The binder, a nanobody, covered a surface of a bacterial antibiotic biosynthesis monooxygenase made mostly of β-strands and their adjoining loops, where aromatic side chains lay among acidic and basic ones. All structures were modelled, so every effect on binding described here is a prediction and not a measurement.

Target sequence: MTGAAPARFYLSGRLLCASSDEAEIVARHLTEHICLSRAESGCLSFEVTQEGDPLVWRVEECFTDRAAFELHQTRARASDWGRATSAIARVYESWEAQAEDPGAEISG

Starting nanobody: EVQLVESGGGLVQAGESLRLSCAASGSDISNYRVGWYRQPPGKQREGVAAILFSGLRIYAESVKGRFAISKANAKNTVYLQMNSLRPEDTAVYYCKVSDSLGDYWGQGTQVTVSS

A model of the two together, with the target as the first chain:
Amino acid sequence: MTGAAPARFYLSGRLLCASSDEAEIVARHLTEHICLSRAESGCLSFEVTQEGDPLVWRVEECFTDRAAFELHQTRARASDWGRATSAIARVYESWEAQAEDPGAEISG
Amino acid sequence: EVQLVESGGGLVQAGESLRLSCAASGSDISNYRVGWYRQPPGKQREGVAAILFSGLRIYAESVKGRFAISKANAKNTVYLQMNSLRPEDTAVYYCKVSDSLGDYWGQGTQVTVSS
């Protein structure tokens, strides 16, 4: 491995449940989904947090590259999580991007 | 309801710097995901820099090391410091703030970098 570090793949957004029934489905399947996602060799971080509104889940994920994310998506769609939550609305965006250390100062 | 007002755009020469500001009103943005996006002439809008919900700052590869995003919670304002500007940085720059229920966009501010 030589040269510049590659950009990482970030996904951020919200899972928007339409009802308490959908929120219960998410809560029931979430622990296994997180565990399986974090076990993927290309998954660097995987955070899903319920907001103050119990119908809203904040999602932040990081993968080594786009290919790693695409492998994750394929696995997730075929999983119990994917089948159970397929109808639940998602508002996501993704970036190929490089992170800055927390607290880094602006330099001119 | 959040309203965003961008400022700081303008015409500059390559190599110069600009600082964009995005003043938020209507709600406190301290815990929101915030970001800067740009739309170059004839192209689709693209992400430039963001502060994620976790507080992590991320940058498009084309601007990393030249641009810096920051947030002053006391002023309810998001900034984009743009150094070493290049003609290809020419675009309308938009700020976006995301809360738990939706996204809010500013009106955009034009940045033009001449050779």

Residues were numbered sequentially along each chain, without an antibody numbering scheme. In the starting model, the binder's CDR2 lay against target Y10, W95 and E60, CDR1 reached target S12 and E93, and CDR3 met target R14, E51 and E93. Each new design was made from, and compared with, the best one so far, called the working design.

## Design 1: F53→S

The CDR2 mutation F53→S was predicted to weaken binding greatly. Binder F53 had packed against target R58 and E60, with a backbone hydrogen bond to E60. With serine, no reliable binding pose emerged. Its small side chain probably could not cover the aliphatic stems of those charged residues.

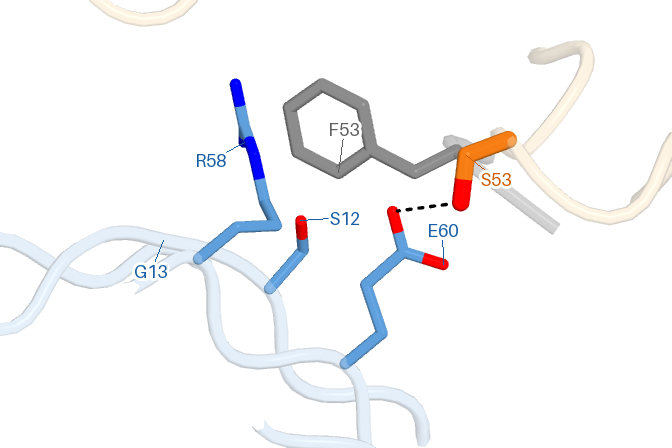
F53→S near target S12, G13, R58 and E60, with the old side chain gray, the new one orange and target residues blue. The close-ups each come from a single predicted structure, whose polar contacts are dashed; the text follows the consensus of the predictions, so the two can differ.

## Design 2: D103→E

With D103→E in CDR3, the design underperformed badly in silico. Binder D103 had formed a salt bridge with target R14, and the variant could not be placed with confidence. Glutamate keeps the charge but adds a methylene group, suggesting that reach mattered here.

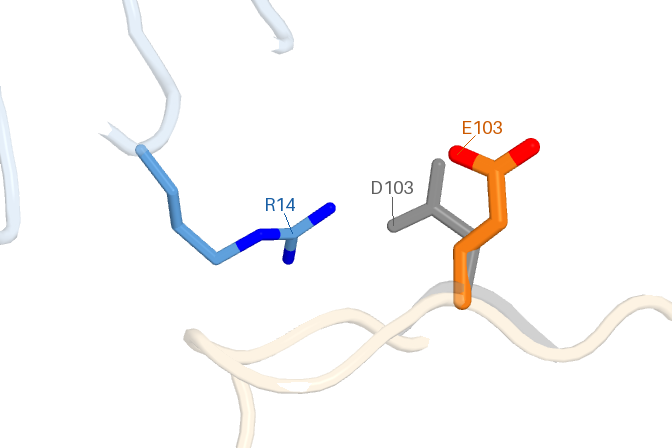
D103→E beside target R14, with the variant laid onto the earlier pose.

## Design 3: K96→L

K96→L, at the base of CDR3, made the modelled interaction far weaker. The lysine had paired with target E93, and the model gave no dependable complex without it. Leucine cannot form a salt bridge and may have left that carboxylate poorly compensated.

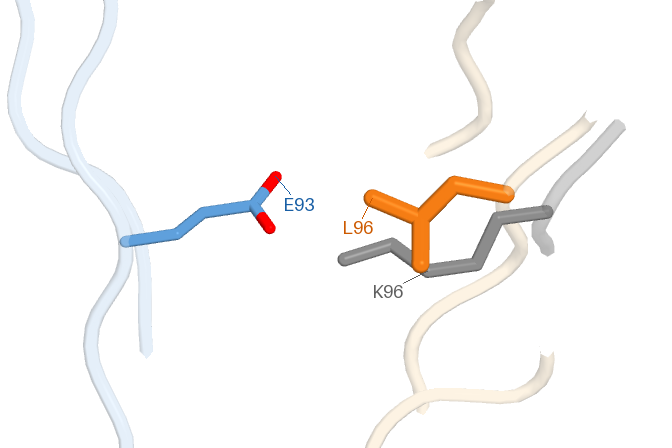
K96→L beside target E93.

## Design 4: F53→L

F53→L in CDR2 was expected to hurt severely. Leucine preserved hydrophobic character at the spot facing target R58 and E60, yet the pose became uncertain. Taken with the serine result, this suggested a need for a broad, flat side chain.

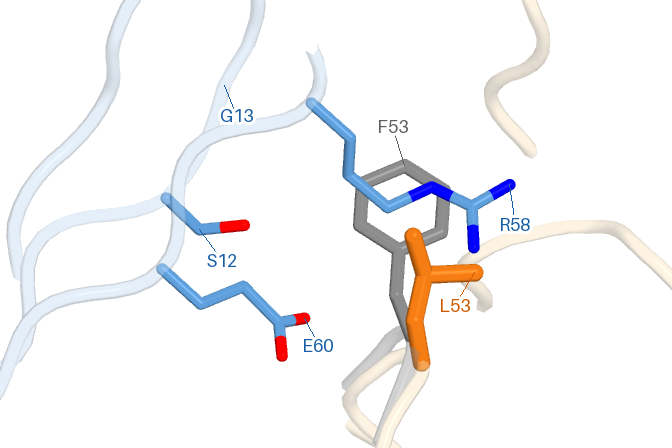
F53→L near target S12, G13, R58 and E60, with the variant overlaid on the earlier pose.

## Design 5: L101→Y and D103→S

Together, the CDR3 mutations L101→Y and D103→S greatly weakened predicted binding. Binder L101 had only grazed target R14 and D53, whereas binder D103 had formed a salt bridge with R14. No trustworthy pose remained. Losing that bridge was a plausible cause, but the two mutations were not separated.

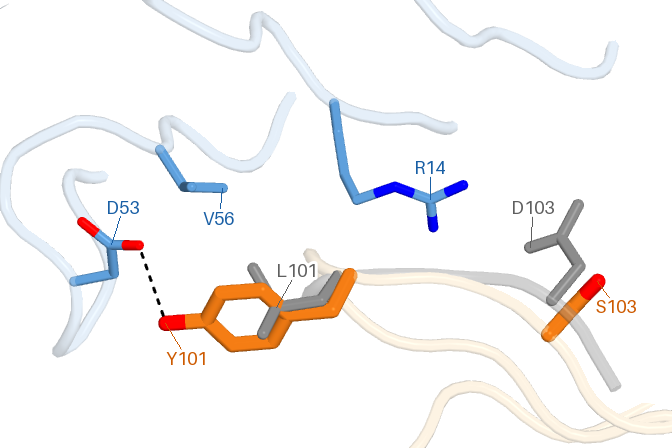
L101→Y and D103→S near target R14, D53 and V56.

## Design 6: R33→T and F53→E

The design combining R33→T in CDR1 with F53→E in CDR2 underperformed by a wide margin in silico. Binder R33 had hydrogen-bonded to target S12 and formed a salt bridge with target E93. Threonine removed that charge, while glutamate replaced the ring next to target E60 with a like charge. Either could have accounted for the lack of a credible pose.

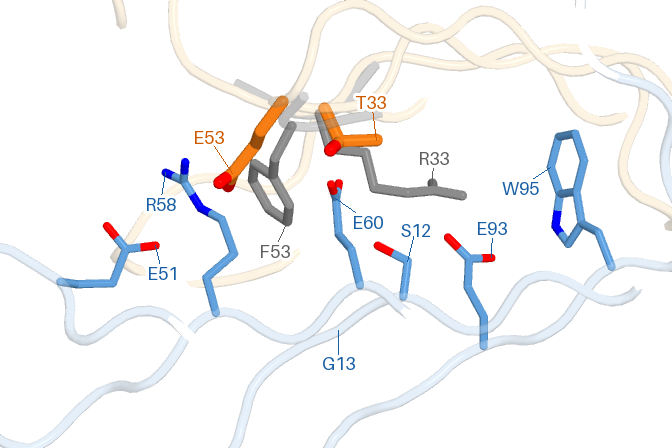
R33→T and F53→E, laid onto the earlier pose, near target S12, R58, E60 and E93.

## Design 7: L101→I

L101→I in CDR3 left the modelled interaction essentially unchanged. Leucine had brushed target R14 and D53, and isoleucine brushed target R14 and V56. Neither isomer packed closely, which probably explained the tie. The starting nanobody remained the working design.

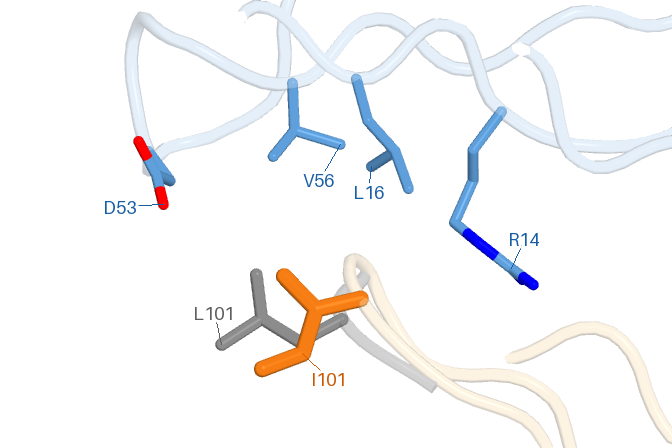
L101→I near target R14, L16, D53 and V56.

## Design 8: D99→E

The CDR3 mutation D99→E was predicted to strengthen binding, and it entered the working design. Both residues made the same backbone hydrogen bond to target R14. The longer side chain found no new partner, so the contacts did not explain the gain.

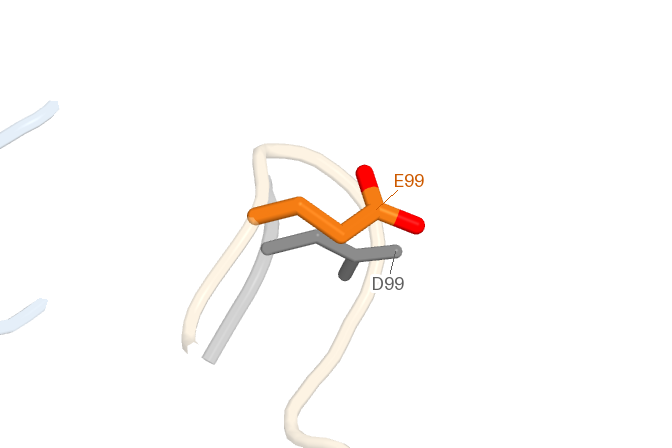
D99→E, with no target residue close enough to be drawn.

## Design 9: R33→T and L56→F

Pairing R33→T in CDR1 with L56→F in CDR2 made the modelled interaction much weaker, and neither was kept. Threonine again removed the arginine that bonded to target S12 and E93, while phenylalanine added bulk where binder L56 had packed against target Y10 and A99. The pose was unreliable, and the phenylalanine's own effect remained unknown.

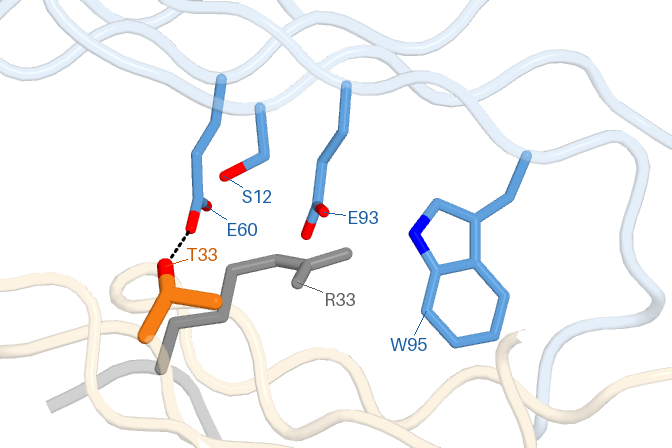
R33→T near target S12, E60, E93 and W95.

## Design 10: S100→L

S100→L in CDR3 was expected to hurt binding and was dropped. Binder S100 had both packed against and hydrogen-bonded to target E51. Leucine retained only the packing, and a nonpolar side chain probably suited this charged patch poorly.

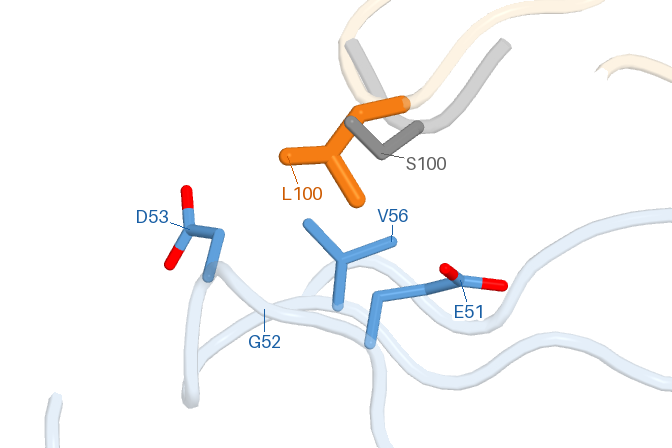
S100→L near target E51, G52, D53 and V56.

## Design 11: F53→W

With F53→W in CDR2, the design outperformed the working design in silico and replaced it. Tryptophan kept the packing against target R58 and E60 and the backbone hydrogen bond to E60, and it also reached target G13. Because glycine has no side chain, it likely left room for the larger ring to settle against the strand. This fitted the earlier losses with serine and leucine.

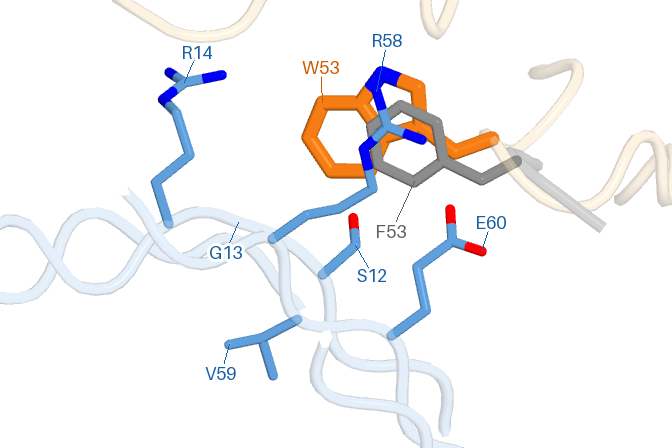
F53→W near target G13, R14, R58 and E60.

## Design 12: R57→S

The modelled interaction weakened with R57→S in CDR2, which was not retained. Binder R57 had formed a salt bridge with target E100, packed against target E100 and A104, and hydrogen-bonded to the A104 backbone. Serine kept only the backbone-to-backbone hydrogen bond with E100, suggesting that the long, basic side chain added to the main-chain pairing.

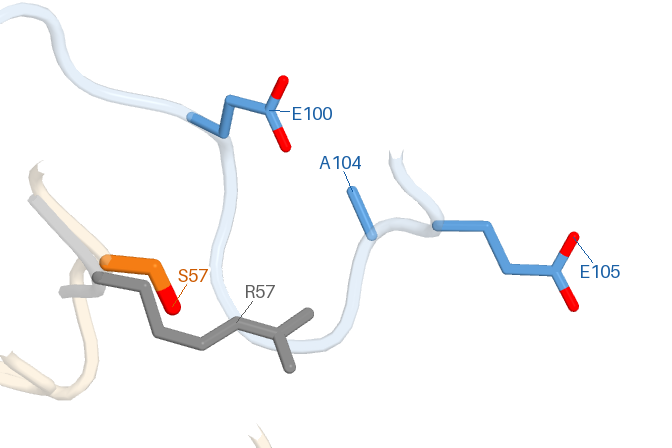
R57→S near target E100, A104 and E105.

## Design 13: R33→I

R33→I in CDR1 was predicted to weaken binding sharply. Isoleucine made only glancing contact with target S12, losing the hydrogen bond to it and the salt bridge with target E93. Elsewhere, binder L52 lost its packing on target Y10, and binder S54 gained a hydrogen bond to target E60. As a lone mutation, this pointed to a need for a long, positively charged side chain at binder position 33.

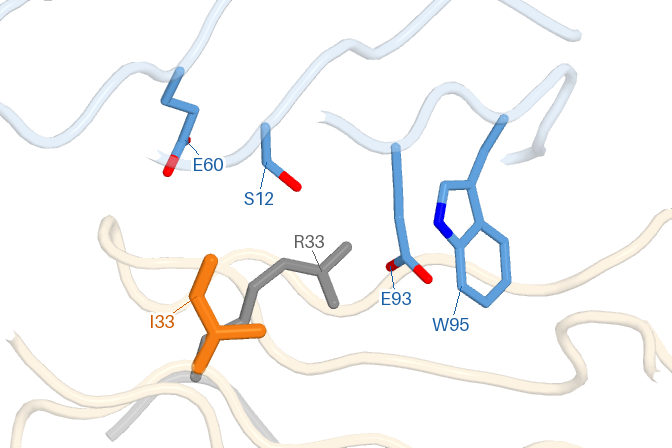
R33→I near target S12, E60, E93 and W95.

## Design 14: S100→D

The CDR3 mutation S100→D made the modelled interaction stronger and was carried forward. Serine had rested against target E51. Aspartate instead formed a salt bridge with target R58, packed against target D53 and V56, and hydrogen-bonded to the D53 backbone, while its own backbone bonded to target R14. The new charge pair, unavailable to serine or leucine, probably helped anchor the loop.

Other contacts shifted too. Binder N31 gained a backbone hydrogen bond to target R58, and binder R33 bonded to the target S12 backbone but came close to the like charge of target R14. Binder L52 no longer packed on target Y10.

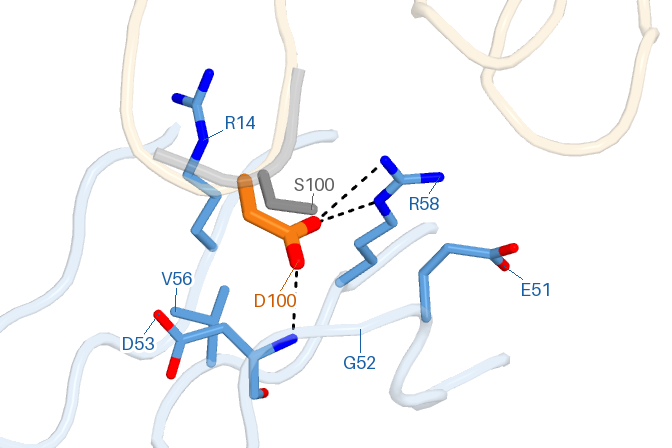
S100→D near target R14, E51, D53, V56 and R58.

## Design 15: W53→F and Y59→D

Two CDR2 mutations, W53→F and Y59→D, were together expected to hurt greatly. Binder W53 had by then covered target G13, R14, R58 and E60. Binder Y59 had packed against target E100 and paired its backbone with target Q98. No convincing pose was found. Phenylalanine had supported a pose earlier, so an aspartate near acidic E100 was the likelier culprit, although it was not tested alone.

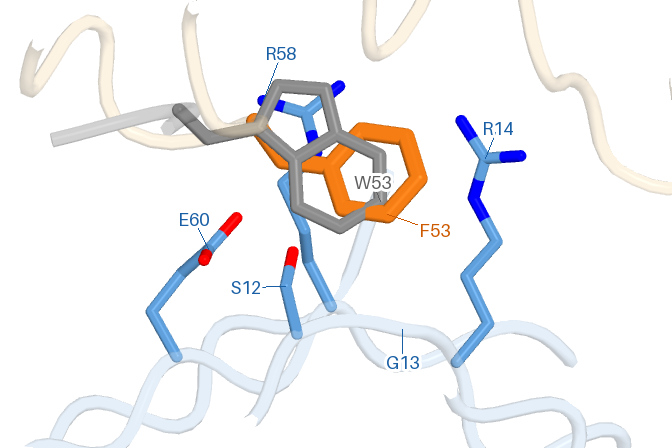
W53→F near target G13, R14, R58 and E60.

## Design 16: L101→I

Repeated on the newer working design, L101→I in CDR3 made no appreciable difference in silico and was not adopted. Leucine had lightly touched target R14, L16, D53 and V56. Isoleucine lost the L16 contact and stayed just as loose against the others.

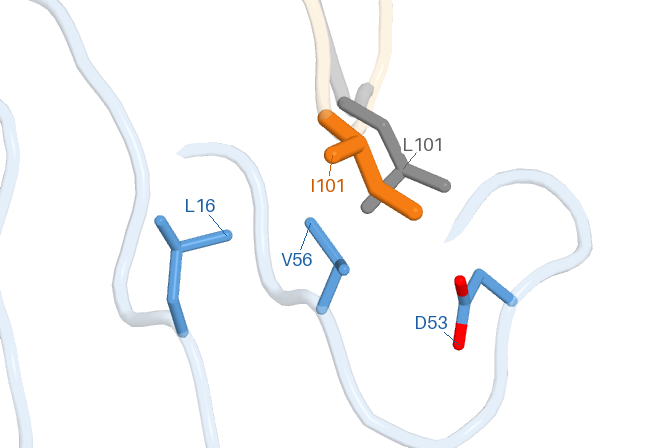
L101→I near target L16, D53 and V56.

## Design 17: D100→K

Predicted binding became far weaker with the CDR3 charge reversal D100→K. Lysine kept the backbone hydrogen bond to target R14 and packed against target E51, but it lost the salt bridge with target R58 and the contacts with target D53 and V56. The accompanying shifts at binder N31, R33 and L52 seen in design 14 were reversed. Despite the target's nearby acids, its R58 and R14 appeared to set the charge preference here.

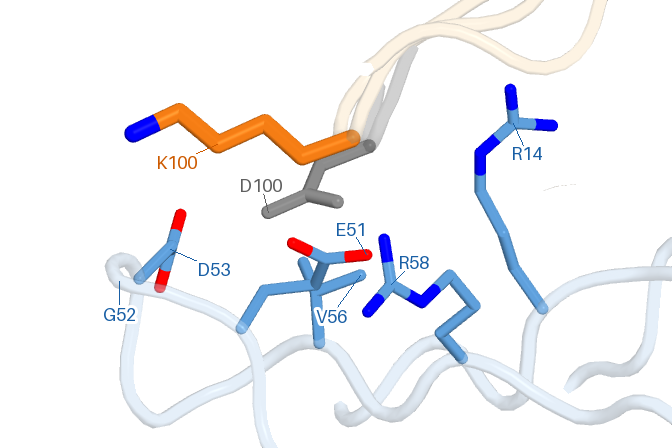
D100→K near target R14, E51, D53, V56 and R58.

## Design 18: R33→K and L101→Y

The combination of R33→K in CDR1 and L101→Y in CDR3 outperformed the working design in silico, and both were kept. Lysine preserved the hydrogen bond to target S12 and the salt bridge with target E93. It gave up arginine's packing and its bond to the S12 backbone, but no longer sat close to positively charged target R14.

Tyrosine turned leucine's light touches into packing against target L16, D53 and V56 and added a hydrogen bond to D53, while binder D100 lost its bond to the D53 backbone. Reduced repulsion and fuller packing were both plausible benefits, but neither mutation was isolated. Tyrosine's presence here suggested that D103→S had been the liability in design 5.

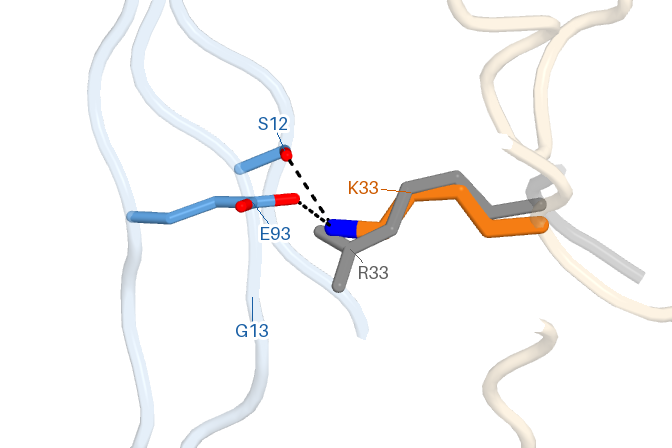
R33→K near target S12, G13 and E93.

## The final design

Design 18 was the best overall, carrying R33→K, F53→W, D99→E, S100→D and L101→Y. Its interface was modelled with confidence, and its predicted binding was far stronger than that of the starting nanobody.

Final sequence: EVQLVESGGGLVQAGESLRLSCAASGSDISNYKVGWYRQPPGKQREGVAAILWSGLRIYAESVKGRFAISKANAKNTVYLQMNSLRPEDTAVYYCKVSEDYGDYWGQGTQVTVSS

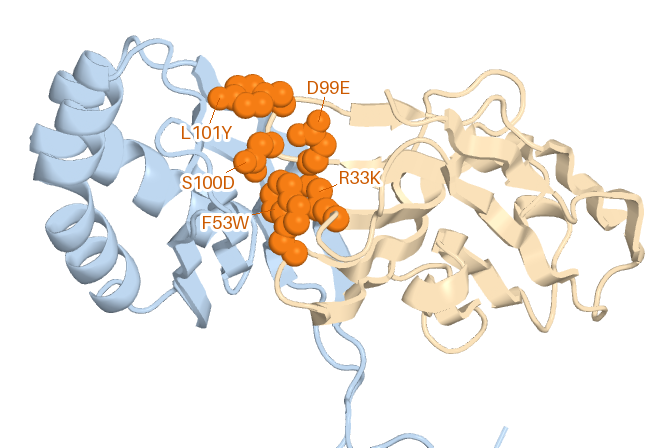
The whole final complex, with the target pale blue, the binder pale orange and side chains that differ from the start as orange spheres.

## What the predictions favored

The predictions favored charges matched to individual target residues. Target E93 called for long, basic side chains at binder positions 33 and 96, and target E100 for arginine at binder 57. Target R58 was best served by aspartate at binder 100, and target R14 by aspartate at binder 103, where even glutamate fared badly. Glutamate was preferred to aspartate at binder 99, for no evident reason.

A large aromatic ring at binder 53, preferably tryptophan, suited the patch around target G13, R58 and E60. Tyrosine at binder 101 fitted against target L16, D53 and V56, although its gain was seen only alongside K33. Binder Y37, A50 and I58 covered target W95 in both the starting and final models but were never varied.

The predictions argued against small or aliphatic residues at binder 53, uncharged replacements at 33 and 96, serine at 57, and leucine or lysine at 100. Less directly, they also disfavored an acid at binder 59, next to target E100.